Student: The target is an ArsR family DNA-binding transcriptional regulator, with this sequence: MVADPLSQVFSALADPTRRDIVARLAVADATVGELAAPYDVTVQAVSKHLKVLEDAGLVSRSREAQRRPVHLEAEVFDLMTKWIERYRRQAEERYRRLDDVLRDMPDDVRPDNPSQEGSPP

The starting design is a 68-residue minibinder: QNFLEKIKGMSPLETLRYLSKMLRAIKEYAKFIRKARKEGLSYEEAIEKYKEEEPEKYKEYEEIIFNQ

Predicted structure:
Amino acid sequence: MVADPLSQVFSALADPTRRDIVARLAVADATVGELAAPYDVTVQAVSKHLKVLEDAGLVSRSREAQRRPVHLEAEVFDLMTKWIERYRRQAEERYRRLDDVLRDMPDDVRPDNPSQEGSPP
Amino acid sequence: QNFLEKIKGMSPLETLRYLSKMLRAIKEYAKFIRKARKEGLSYEEAIEKYKEEEPEKYKEYEEIIFNQ
């Protein structure tokens, strides 16, 4: 249950076309037609990708503009980025402390390269 | 190989590194492209400028987008 929102985001971004669509929308809003043009794929294929992204909360469509551009939910994207970065920093700090412990161990208890095998400490 | 199954087999740290790398690559790409677009470059010209000026960042972005 705790991993469901993360799994939904990962599932939405598992496809390389969807990752590229998100990257392009991070630059500027775009219509479905504008998103389809560079891929040489149908508007229908892009619309399926956008549906997946929309269901995940990462994009939305304007109802009030005639062009109906697709819009990246930047606040969702930014909050997700900050949350993941915080957890990454915490995990790396834990590994940094482990590295400090391993560096301070005597040589005779470390795995050594073959050239030091059998050398006394 | 199934992307979701691959992620389920990763350690928590490996998963966080992958997510952080992906999100950072997308943000850096967008930041560069927006700046180049404000300077008058087309989208395509901005991408070529990114490749030339930040080749290591573009390589990271390319890896994230096109490798599954």

Where do they meet?

Tutor: The binder's second helix lies along a largely helical surface, from the target's F10 and L13 to its A23, A26 and V27, and against its stretch from F77 to E92. The binder's other helices touch the edges. All structures and outcomes here come from computation, not experiment.

Student: Does K27I+F66H make this a better binder?

Tutor: No, it is predicted to be worse. The binder's K27 only grazes the target's F77 and D78, and its F66 grazes the target's P16 and R19. The candidate has no reliable pose, and those faint contacts don't explain why.

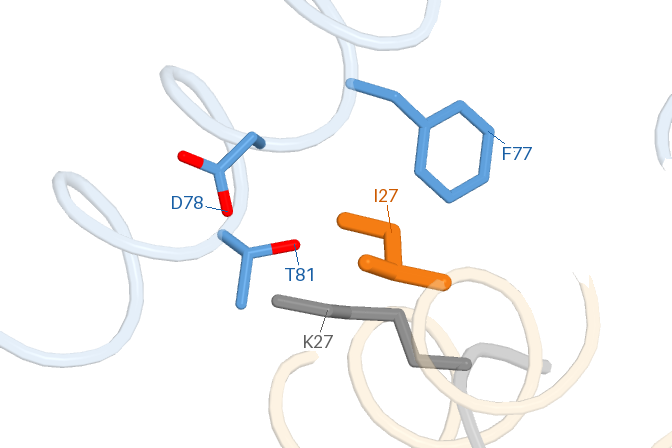
K27I beside the target's F77, D78 and T81, with the old side chain gray, the new one orange and target residues blue. These views use one predicted model apiece and draw its polar contacts as dashes; only those that persist from model to model count as bonds in the text.

Student: Is the Y29F variant predicted to be the better binder?

Tutor: Yes, and it becomes the running best. The ring still rests on the target's A23 and now also reaches its V27. Dropping the hydroxyl probably suits this nonpolar patch.

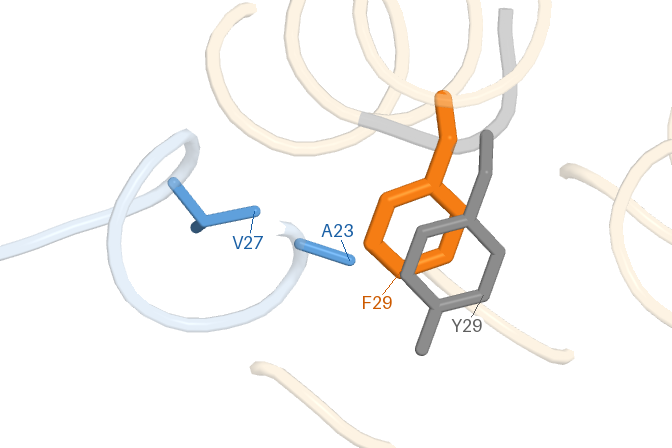
Y29F with the target's A23 and V27.

Student: Is predicted binding better after S20P+Y61F, or not?

Tutor: It's far worse. The binder's S20 hydrogen-bonds to the target's E85, and its Y61 lies against the target's A23, but the candidate finds no convincing placement. Proline may disrupt the main binding helix, though the pair doesn't isolate that.

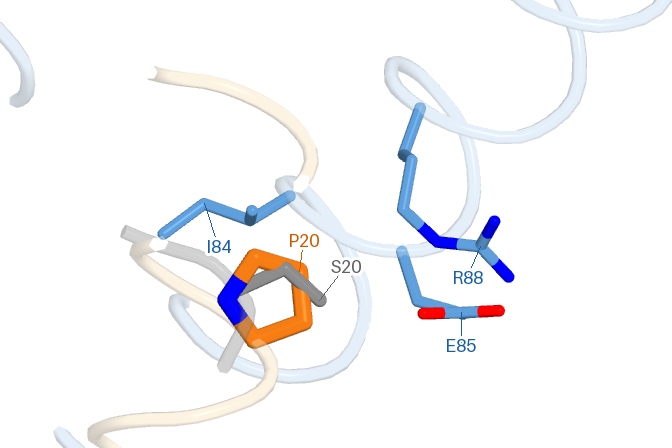
S20P near the target's I84, E85 and R88.

Student: Which direction does the modelled affinity move with L19E+I65D?

Tutor: Sharply downward, with no dependable pose. The binder's L19 nestles against the target's F10 and I84, and its I65 against the target's R19 and D20. Burying a carboxylate among hydrophobic residues is likely costly, as is placing one beside the target's D20.

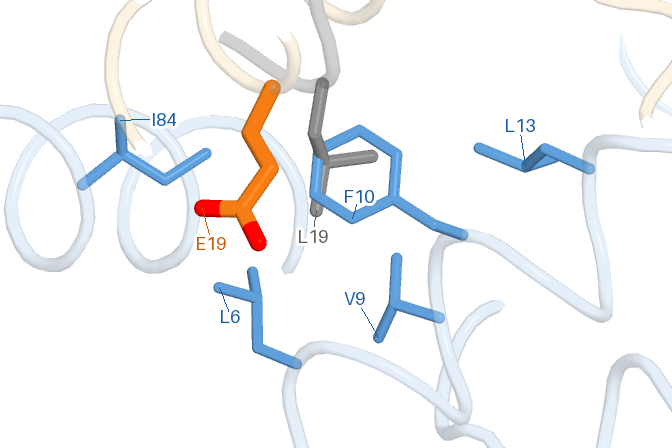
L19E among the target's L6, V9, F10, L13 and I84.

Student: Does S20H+Y61N improve the binder?

Tutor: No, the prediction is far worse, and the pose is uncertain. The serine that bonds to the target's E85 and the ring that covers its A23 are replaced together, so either change could be responsible.

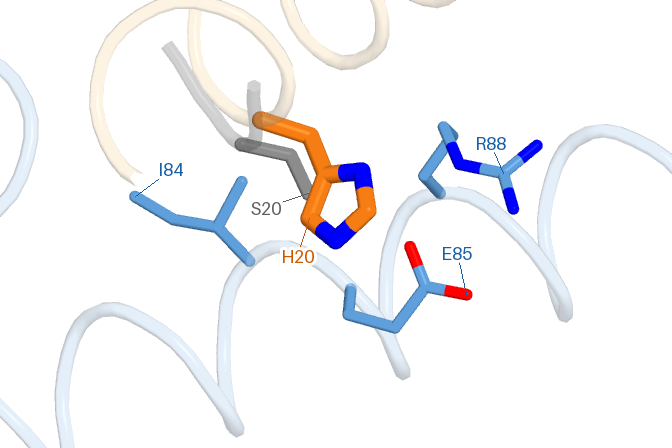
S20H near the target's I84, E85 and R88.

Student: Is the Y43I variant predicted to bind better?

Tutor: No, far worse. In the running best, the binder's Y43, on its third helix, leans on the target's V27. With isoleucine there is no trustworthy pose, which suggests that hydrophobicity alone can't replace the tyrosine's reach or shape.

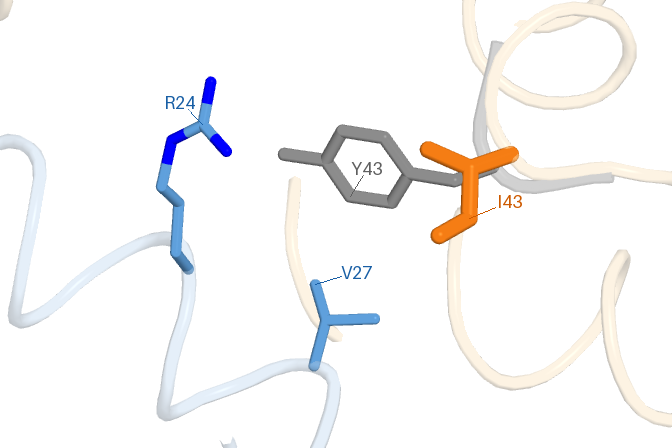
Y43I laid onto the earlier design's pose, with the target's R24 and V27.

Student: Is computed binding better after S20L+I64M, or not?

Tutor: Better, yes, and both mutations carry forward. Leucine trades the hydrogen bond to the target's E85 for packing against its I84, E85 and R88, whose long side chains offer nonpolar surface even when charged. The binder's M64 keeps the backbone hydrogen bond to the target's R19, and its N67 adds another bond to that arginine. The credit can't be divided.

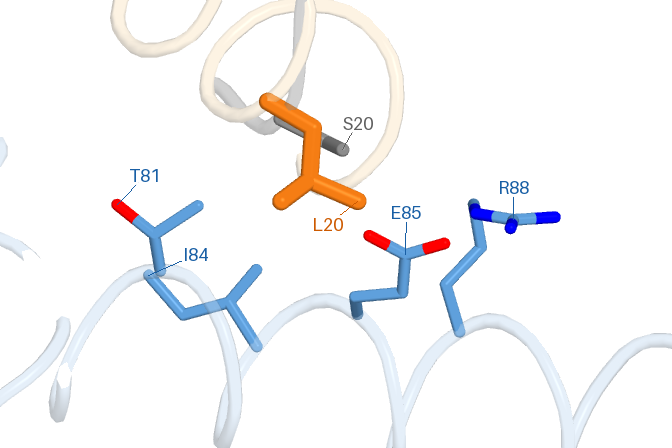
S20L with the target's T81, I84, E85 and R88.

Student: Which way does the expected affinity move with L20V?

Tutor: Downward. Valine still touches the target's I84 and E85 but no longer reaches its R88. This lone mutation suggests that leucine's length matters, and valine also favors a helix less.

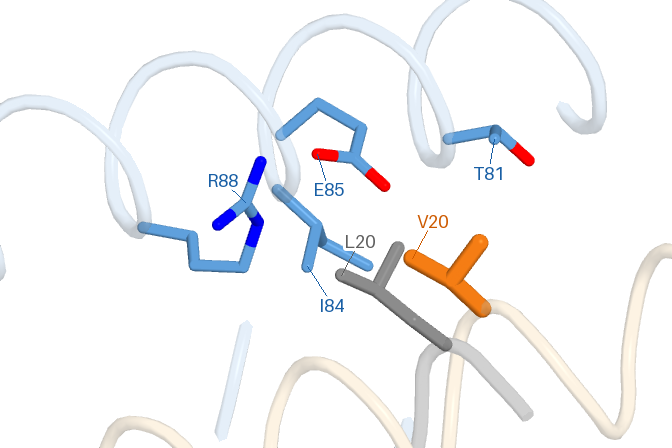
L20V with the target's T81, I84, E85 and R88.

Student: Does A30I+Y61R make a better binder?

Tutor: No, a far worse one by prediction, without a settled pose. The binder's A30 sits against the target's A26 and V27, where isoleucine may not fit. Arginine also replaces the ring over the target's A23 with a flexible, charged chain.

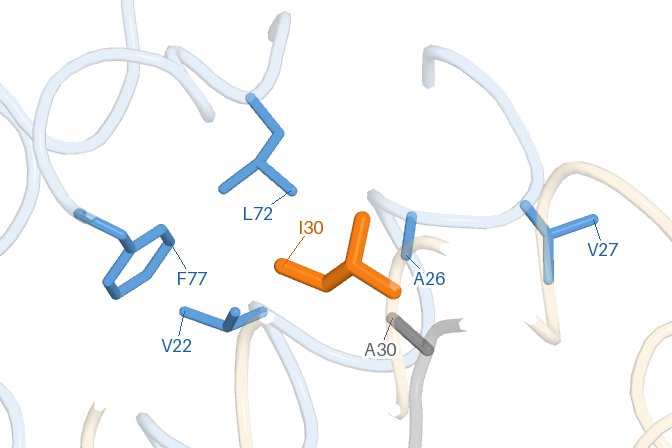
A30I near the target's V22, A26, V27, L72 and F77.

Student: Is the L16R+L20Q variant predicted to be better?

Tutor: No, far worse, and it can't be placed reliably. The binder's L16 lies against the target's L6, Y87 and R88, and its L20 shares that arginine. Both nonpolar side chains turn polar, and the new positive charge may repel the target's R88.

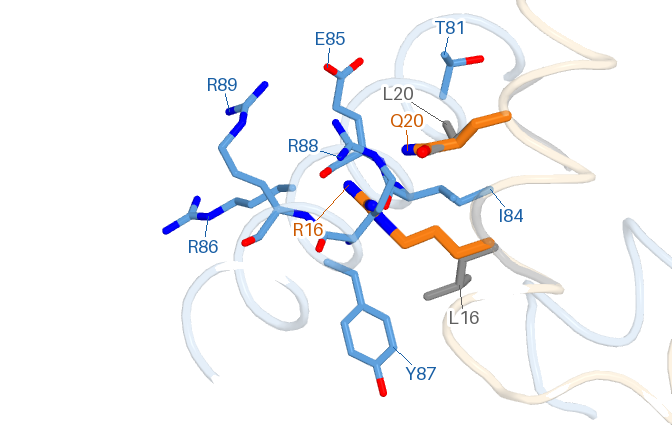
L16R+L20Q laid onto the earlier design's pose, with target residues including I84, E85, Y87 and R88.

Student: Is modelled binding better after L4H+Y43E, or not?

Tutor: It's far worse. The binder's L4 packs against the target's A14, which histidine only brushes. At binder position 43, packing on the target's R24 gives way to a salt bridge with it. That exposed charge pair apparently fails to repay the packing lost across both positions.

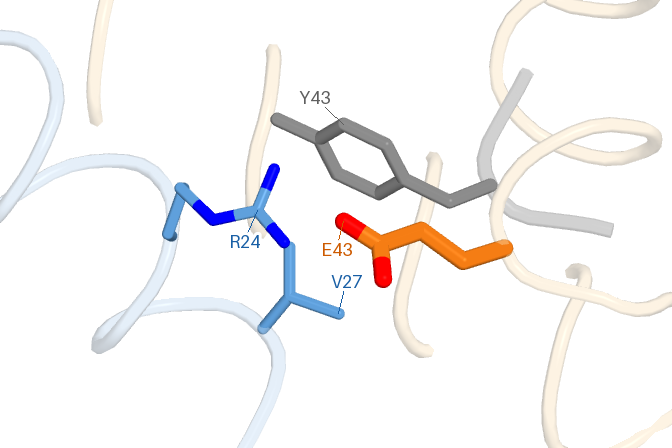
Y43E with the target's R24 and V27.

Student: Which direction does the predicted affinity move with Y43E+I65Q?

Tutor: Steeply downward, with no credible pose. The binder again gives up its tyrosine against the target's R24, along with the isoleucine against the target's R19 and D20. Glutamine could still make isoleucine's backbone hydrogen bond, so side-chain packing is the likelier loss.

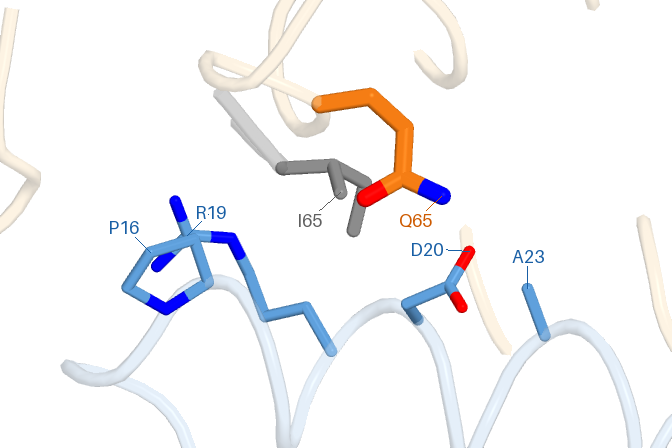
I65Q near the target's P16, R19, D20 and A23.

Student: Does I33A+Y61F make this a better binder?

Tutor: Yes, it is predicted to, and it becomes the running best. The binder's I33 touches the target's V27, whereas alanine touches A26 as well, and its F61 stays on the target's A23. The binder's F29 gains the target's A26, and its R37 bonds to the target's L25 backbone. Its I26 trades the target's A23 for L13, and some packing on the target's R19 and T81 goes.

Perhaps the smaller side chain lets the helix settle closer, though neither mutation is isolated. Y61F's presence here also points to proline as the trouble in S20P+Y61F.

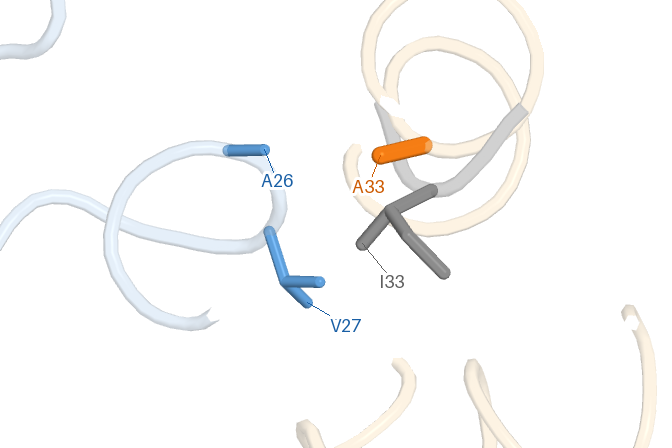
I33A with the target's A26 and V27, the old binder laid onto the new pose.

Student: Is the L20D+F29I variant predicted to be the better binder?

Tutor: No, far worse, with no clear pose. The binder's L20 now packs on the target's T81, I84, E85 and R88, and aspartate would put a negative charge beside that glutamate. Isoleucine, meanwhile, may not cover the target's A23, A26 and V27 as the ring does.

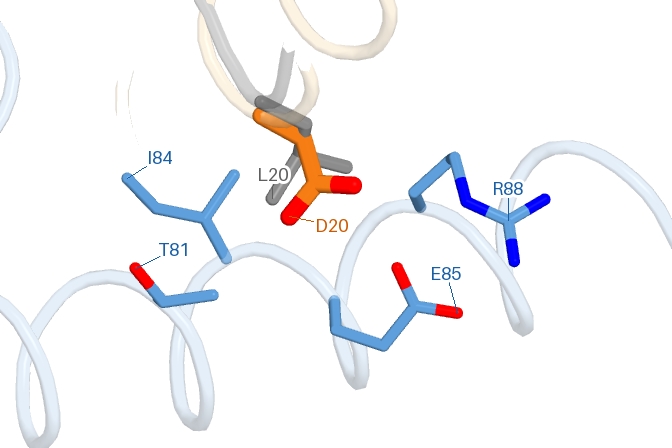
L20D laid onto the earlier design's pose, with the target's T81, I84, E85 and R88.

Student: Is expected binding better after K27Y+R37Y, or not?

Tutor: It's worse. The binder's K27 trades a salt bridge with the target's D78 for packing on F77 and D78. At binder position 37, tyrosine keeps the packing on the target's V27 and A28, but loses the salt bridge to its D29 and the hydrogen bonds to its L25 and A26 backbone. Added packing, including the binder's L23 on the target's M80, seemingly doesn't compensate.

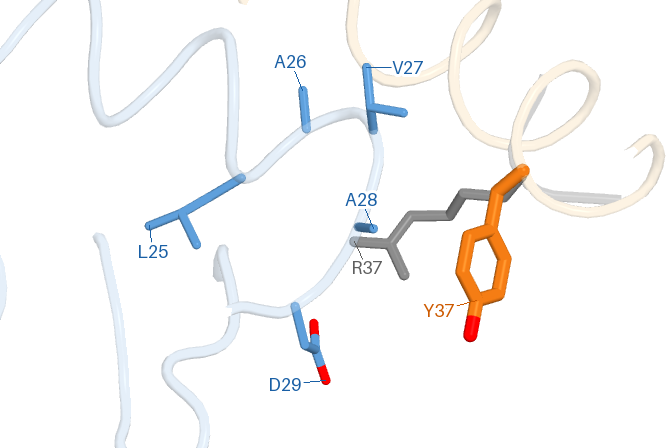
R37Y with the target's L25, A26, V27, A28 and D29.

Student: Which direction does the computed affinity move with F66H+Q68E?

Tutor: Nowhere much, so the running best stands. The binder's F66 skims the target's D20, and its Q68 skims the target's P16 and R19. Neither replacement holds a lasting contact, and small losses elsewhere make little net difference. This hints that K27I is the costly half of K27I+F66H, although the backgrounds differ.

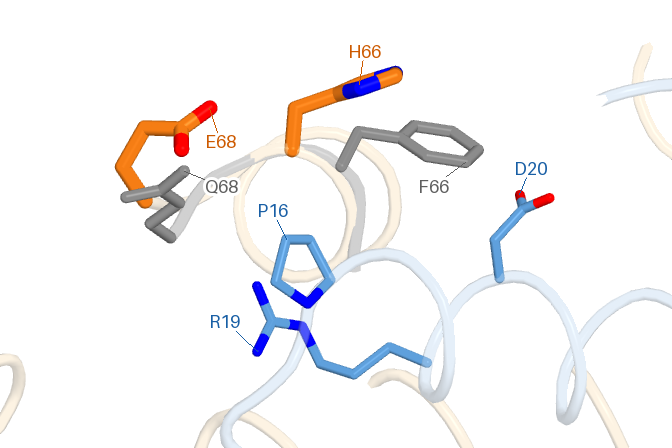
F66H+Q68E near the target's P16, R19 and D20.

Student: Does F29L+R37Q improve the binder?

Tutor: No, it is predicted to be far worse. Leucine scarcely reaches the target's A23, where phenylalanine spans A23, A26 and V27. Glutamine just grazes the target's V27 and A28, without arginine's backbone hydrogen bonds or its salt bridge to the target's D29. Other contacts shift both ways, but this end of the interface probably loses its grip.

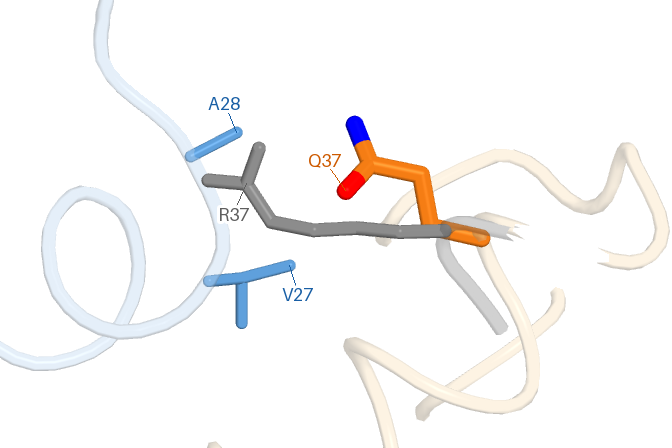
R37Q with the target's V27 and A28, the old binder laid onto the new pose.

Student: Which design comes out best overall?

Tutor: The one carrying S20L+Y29F+I33A+Y61F+I64M, predicted to bind far better than the start, with a confidently modelled interface. Its sequence is: QNFLEKIKGMSPLETLRYLLKMLRAIKEFAKFARKARKEGLSYEEAIEKYKEEEPEKYKEFEEMIFNQ

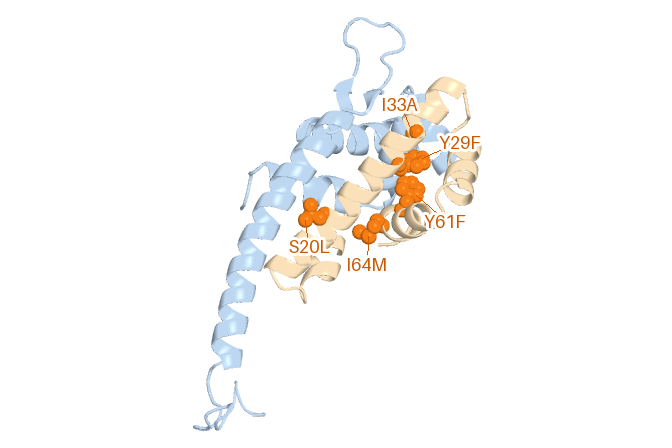
The whole final complex, target pale blue and binder pale orange, with side chains that differ from the start as orange spheres.

Student: What does this target want from a binder?

Tutor: The predictions favor a nonpolar face along the second helix. Binder leucines at 16, 19 and 20 cover the target's L6, F10, I84, Y87 and R88, while the binder's M22, L23 and I26 cover the target's L13 and F77. Around the target's A23, R24, A26 and V27, they favor binder phenylalanine at 29, tyrosine at 43, an aromatic ring at 61 and alanines at 30 and 33.

At the edges, they favor the binder's K27 and R37 facing the target's D78 and D29, and its M64 and I65 offering backbone hydrogen bonds to the target's R19. Binder positions 66 and 68 look tolerant.

They disfavor charged or polar replacements for the binder's packed leucines and I65, proline in the binding helix, valine at 20, added bulk at 30, and giving up the rings at 29, 43 and 61. Much of this rests on paired mutations, so the clearest single-position evidence is for L20, F29 and Y43.